A binder for this site has to cover greasy side chains while accommodating the charged and polar groups that lie among them. The site, on a bacterial DUF1801 domain-containing protein, spreads over loops, strands and a stretch of helix, and the binder is a 63-residue miniprotein.

Target sequence: MQNCAGRRHSVASTLVSQIQLGRSLEMMSDIEAYNESQETDVDRLVCETLAKVIRKHLPKAECKIWHRHPVWFLDGNPIVGYSKQKAGIRLMFWSGASFDEDKLQPGTGKFKDASVIFTQADQIKVTELKRWIKKSKTIQWDYKNIVKRKGKLVRLV

Starting binder: MEEEFIELFESLKEVADSPFGLLRVFAVFFIFAEENNLSDEEYKRVFERMEKEFEKYLEEQEQ

All structures here are computed, and every verdict on binding is a prediction from a modeled interface, not a measurement. Each design is compared with the parent, the best design up to that point. Residues numbered 63 or lower are the binder's, and higher numbers are the target's.

## Design 1: Phe20 and Phe47

Phe20, in the binder's second helix, lies against target Arg90, Met92 and Trp94, while Phe47, in the third, rests on Val147. What happens with Phe20 to Ala and Phe47 to Tyr?

Result: The design comes out ahead in the prediction and becomes the parent. Ala20 only grazes Met92, and Tyr47 stays on Val147. Pro19 now reaches Met92, and the Asp17 backbone hydrogen-bonds to His69. Losing a bulky ring may let this region settle closer, though the pair of edits leaves the credit uncertain.

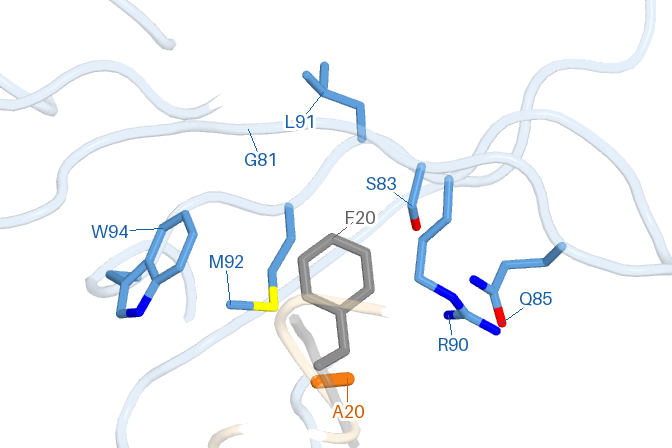
Phe20 to Ala near target Arg90, Met92 and Trp94, with the old side chain gray, the new one orange and target residues blue. Dashes in these pictures mark polar contacts in a single prediction; a bond that most other predictions lack is treated as absent in the text.

## Design 2: Ser18

Ser18, in a binder loop, brushes His69, Ser83 and Gln85. What does Ser18 to Asp do?

Result: The prediction is about level, so the parent stays. Asp18 hydrogen-bonds to Gln85 and forms a salt bridge with Arg90. The cost of stripping water from these groups may cancel the benefit.

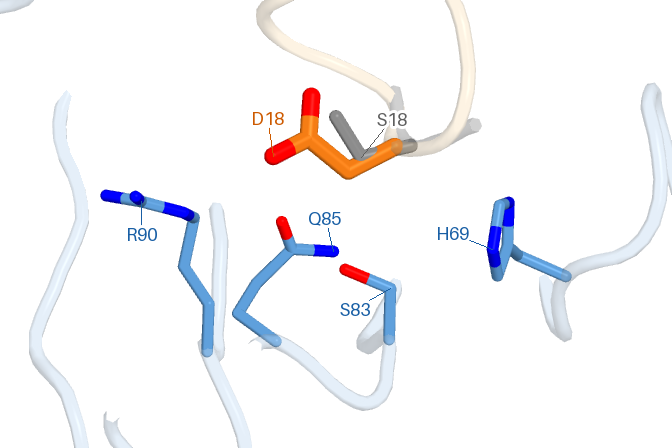
Ser18 to Asp beside target Gln85 and Arg90.

## Design 3: Tyr43

Tyr43, in the third helix, hydrogen-bonds to the backbone of Val147 and leans on Lys150. How does Tyr43 to Trp fare?

Result: It comes out behind in the prediction, with no reliable bound arrangement. The larger ring probably cannot reproduce the geometry of tyrosine's hydroxyl bond.

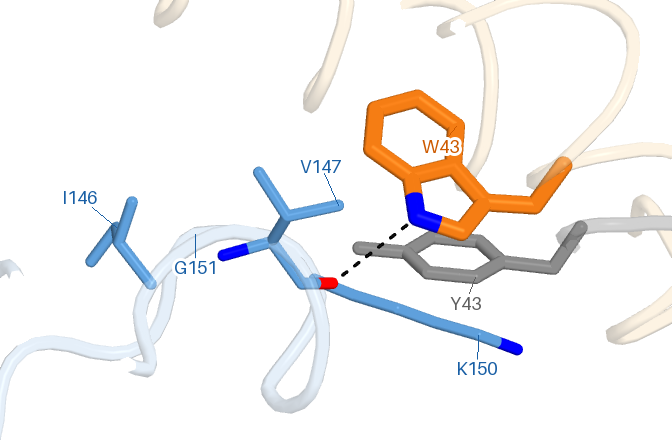
Tyr43 to Trp near target Val147 and Lys150.

## Design 4: Tyr47

Tyr47 rests on Val147. What follows from reversing the earlier edit, Tyr47 to Phe?

Result: The prediction hardly moves, and Tyr47 is retained. Phe47 makes the same contact, so the hydroxyl seems dispensable here. This points to Ala20 as the source of the gain in Design 1.

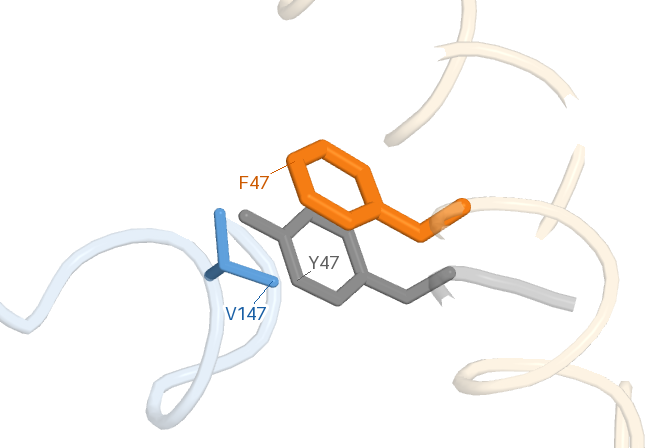
Tyr47 to Phe beside target Val147.

## Design 5: Asp17 and Tyr43

Loop residue Asp17 bonds to His69 through its backbone, and Tyr43 holds Val147 and Lys150. What comes of Asp17 to Gln with Tyr43 to Ser?

Result: The pair falls behind in the prediction. Gln17 keeps the backbone bond and adds contact with Arg68, but Ser43 has no lasting contact. Serine's hydroxyl likely sits on too short a side chain, although neither edit is isolated.

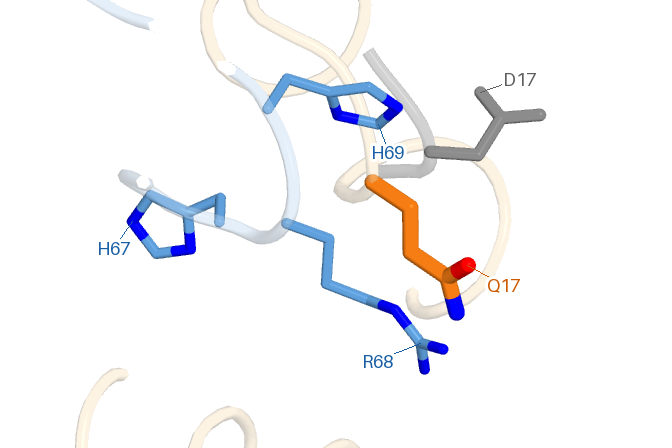
Asp17 to Gln near target Arg68 and His69.

## Design 6: Leu23 and Phe30

In the second helix, Leu23 touches Phe111, Asp113 and Tyr143, and Phe30 nestles among Phe111, Ile146, Val147, Lys150 and Gly151. How do Leu23 to Arg and Phe30 to Gln fare?

Result: The prediction puts them far behind, and the binder cannot be placed with confidence. Both edits bring polar groups to a largely hydrophobic patch, so either could be responsible.

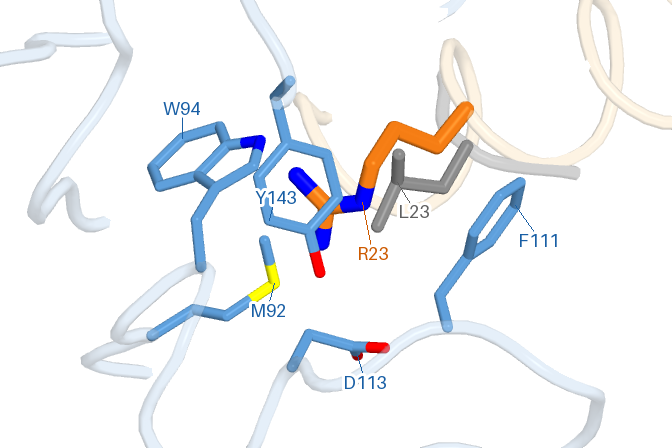
Leu23 to Arg, overlaid on the parent's pose, near target Phe111, Asp113 and Tyr143.

## Design 7: Glu51

Glu51, in the third helix, has no persistent target contact in this parent. What does Glu51 to Asn change?

Result: Design and parent are roughly tied in the prediction, and Glu51 stays. Asn51 makes no regular contact either, which probably explains the tie.

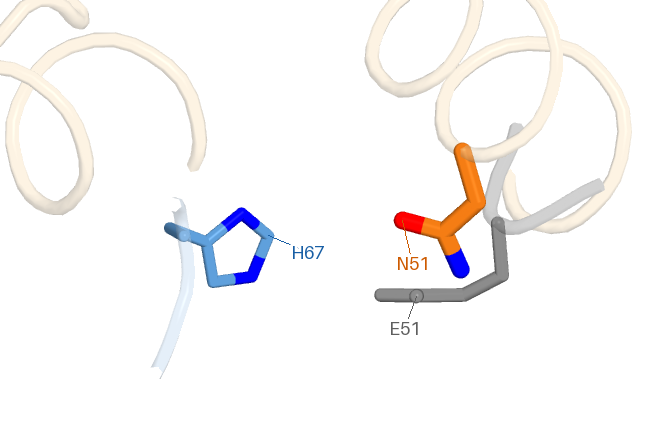
Glu51 to Asn near target His67.

## Design 8: Leu23 and Leu58

Leu23 meets Phe111, Asp113 and Tyr143, while Leu58, in the third helix, lies on His67 and Arg68. What about Leu23 to Val with Leu58 to Met?

Result: This design ends up behind in the prediction. Met58 keeps both partners, whereas Val23 touches Trp94 and Phe111 but loses Asp113 and Tyr143. Valine's shorter reach is a plausible cause, though methionine may contribute.

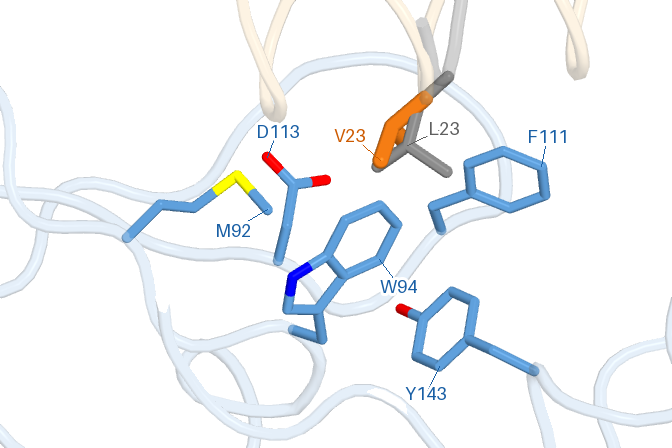
Leu23 to Val near target Trp94, Phe111, Asp113 and Tyr143.

## Design 9: Tyr43 and Phe54

Tyr43 engages Val147 and Lys150, and Phe54, farther along the same helix, covers His67. What follows from Tyr43 to Lys and Phe54 to Met?

Result: The design comes out far behind in the prediction, without a dependable pose. Lysine removes the ring and hydroxyl and may repel Lys150. The share due to Met54 is unknown.

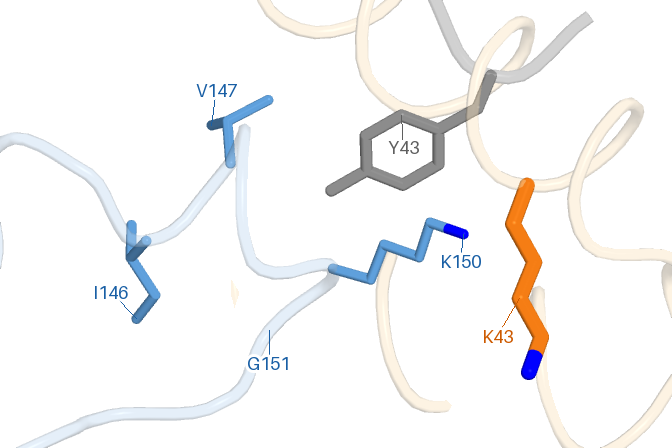
Tyr43 to Lys near target Val147 and Lys150.

## Design 10: Lys44

Lys44, in the third helix, makes no sustained contact with the target. What does Lys44 to Tyr do?

Result: It moves ahead in the prediction and becomes the parent. Tyr44 only skims Val147 and Lys148, too little to explain much. Removing a positive charge near the target's lysines may help.

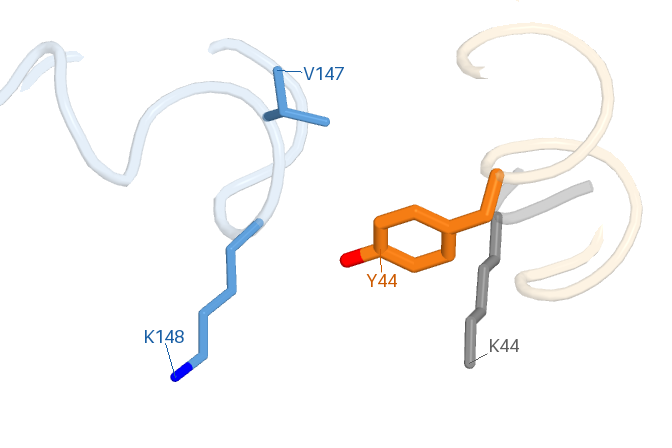
Lys44 to Tyr beside target Val147 and Lys148.

## Design 11: Phe54

Phe54 presses against His67. How does Phe54 to Thr fare?

Result: The prediction places it ahead, and Thr54 is carried forward. Threonine has only faint contact with His67, but neighboring Glu55 gains a salt bridge with Arg68. The smaller side chain may give the helix a better approach to this target loop.

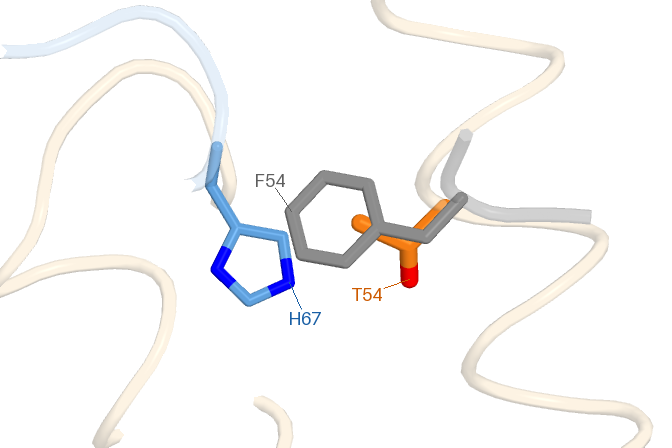
Phe54 to Thr beside target His67.

## Design 12: Glu14 and Ala27

Glu14, in the first helix, has no regular target contact, and Ala27, in the second, sits against Phe111. What happens with Glu14 to Gly and Ala27 to Gly?

Result: Together they come out ahead in the prediction, and both are kept. Gly14 makes no steady contact and Gly27 just grazes Phe111, while Arg24 gains a hydrogen bond to the Thr108 backbone and a salt bridge with Asp113. Glycine usually destabilizes helices, but extra room at position 27 may allow a closer fit. Neither edit is tested alone.

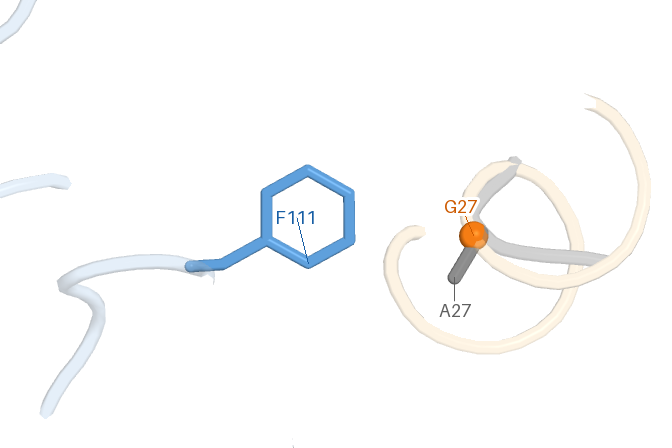
Ala27 to Gly beside target Phe111.

## Design 13: Leu22 and Tyr43

Leu22, in the second helix, touches His67, and Tyr43 contacts Val147 and Lys150, with its bond to the Val147 backbone. What comes of Leu22 to Phe with Tyr43 to Phe?

Result: The pair lands far behind in the prediction. Both rings keep the old packing partners and Tyr44 settles onto Val147, but the backbone bond is gone, as is a Ser18 bond to Gln85. The missing hydroxyl and crowding at position 22 may both matter.

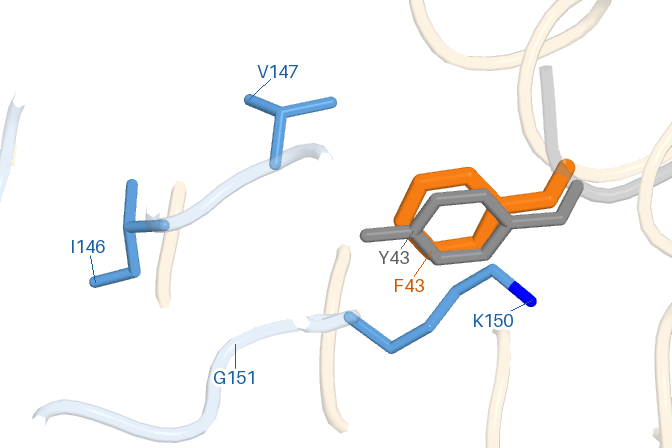
Tyr43 to Phe beside target Val147 and Lys150.

## Design 14: Leu22 and Phe30

Leu22 meets His67, and Phe30 fills the patch around Phe111, Ile146 and Val147. How do Leu22 to Tyr and Phe30 to Gly fare?

Result: In the prediction they come out far behind. Tyr22 stays on His67, but Gly30 loses hold of the patch, and Phe26 moves onto Ile146, Val147 and Gly151. Contacts from Ser18 to Gln85, Glu51 to His67 and Glu62 to Arg68 also drop out. Losing the Phe30 ring is a likely cause, though Tyr22 may add to it.

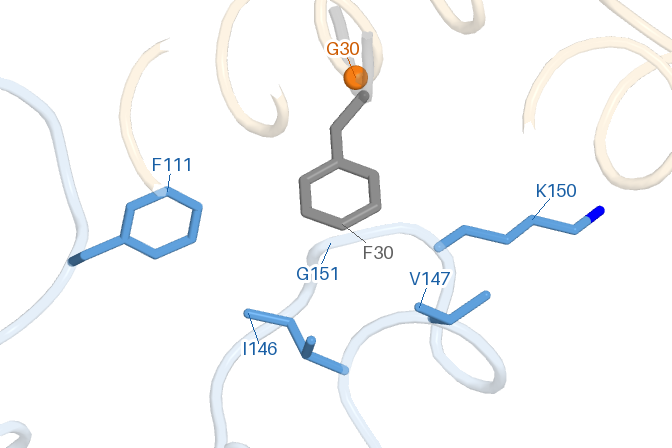
Phe30 to Gly near target Phe111, Ile146 and Val147.

## Design 15: Phe26

Phe26, in the second helix, has no lasting target contact in this parent. What does Phe26 to Leu do?

Result: Leu26 comes out ahead in the prediction and joins the parent. It lightly touches Phe111, Ile146 and Val147, and the Asp17 backbone replaces Ser18 in bonding to Gln85. Leucine may fit the patch's edge better, but such light contacts leave the reason uncertain.

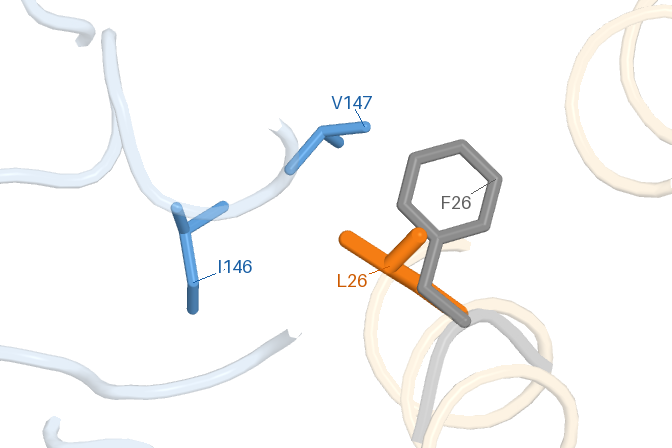
Phe26 to Leu beside target Ile146 and Val147.

## Design 16: Tyr43

Tyr43 still bonds to the Val147 backbone and lies against Val147 and Lys150. What does Tyr43 to Phe do alone?

Result: It falls behind in the prediction. Phe43 keeps only Lys150, and Arg24 loses its bond to Thr108. Since only the hydroxyl is removed, its hydrogen bond appears to help seat the binder. The larger drop in Design 13, from a slightly different parent, suggests that Phe22 carries its own cost.

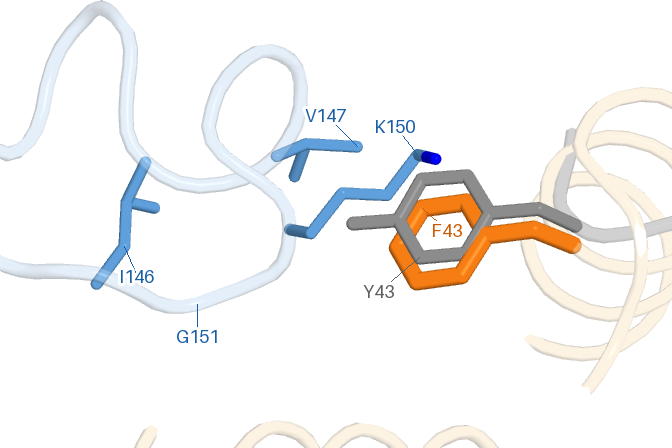
Tyr43 to Phe near target Ile146, Val147 and Lys150.

## Design 17: Ser18 and Tyr43

Ser18 brushes His69, Ser83 and Gln85, and Tyr43 holds Val147 and Lys150. What follows from Ser18 to Asp with Tyr43 to Phe?

Result: The prediction leaves the pair behind the parent. Asp18 touches Gln85 and forms a salt bridge with Arg90, which Ala20 now also meets. Phe43 again keeps only Lys150, and the added contacts apparently cannot offset the lost hydroxyl.

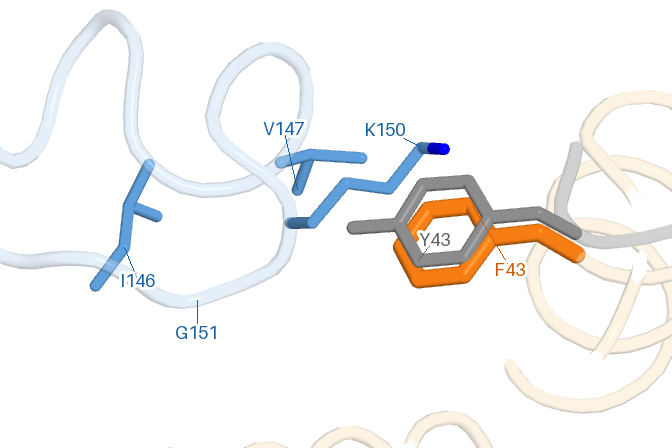
Tyr43 to Phe near target Val147, Lys150 and Gly151.

## Design 18: Tyr43 and Glu62

Tyr43 bonds to the Val147 backbone, and Glu62, at the end of the third helix, forms a salt bridge with Arg68. How do Tyr43 to Phe and Glu62 to Ala fare?

Result: This design comes out behind in the prediction. Phe43 retains only Lys150, and Ala62 touches Arg68 without a charge to pair with it. Ser18 gains Gln85 and Tyr44 gains Lys150, but the links from Asp17 to Gln85, Arg24 to Thr108 and Glu55 to Arg68 disappear. Phe43 alone is already a setback, so the effect of Ala62 is unclear.

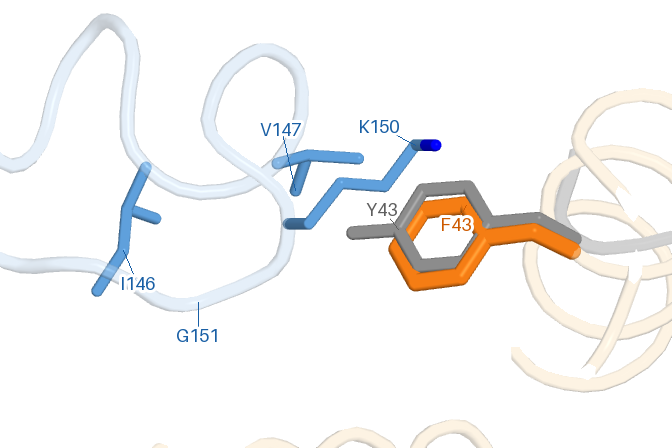
Tyr43 to Phe beside target Val147 and Lys150.

## The best design

Design 15 is the best overall, far ahead of the start in the prediction and with a confidently modeled interface. It carries Glu14 to Gly, Phe20 to Ala, Phe26 to Leu, Ala27 to Gly, Lys44 to Tyr, Phe47 to Tyr and Phe54 to Thr.

Final binder: MEEEFIELFESLKGVADSPAGLLRVLGVFFIFAEENNLSDEEYYRVYERMEKETEKYLEEQEQ

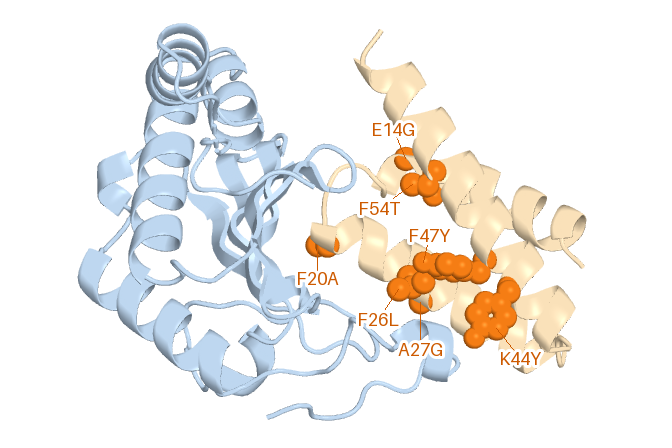
The final complex, with the target pale blue, the binder pale orange and side chains that differ from the start as orange spheres.

## What this target wants

The predictions most clearly favor tyrosine at binder position 43, with its ring on target Val147 and Lys150 and its hydroxyl bonded to the Val147 backbone. They also favor keeping hydrophobic Leu23 and Phe30 around Phe111, although these are only tested in paired edits. Either Phe or Tyr serves at 47.

Around this core, the best model pairs binder Asp40 with Lys150 and Glu55 and Glu62 with Arg68, while Leu22 and Leu58 cover His67. Hydrogen bonds join Arg24 to Thr108, Glu51 to His67, and the Asp17 backbone to His69 and Gln85. An extra salt bridge from position 18 brings no predicted gain.

Elsewhere, the predictions favor less bulk, with Ala20, Leu26, Thr54 and possibly Gly27, and they prefer Tyr to Lys at 44. They argue against replacing Tyr43 and, less firmly, against aromatic rings at 22 and polar or shortened side chains at 23 and 30.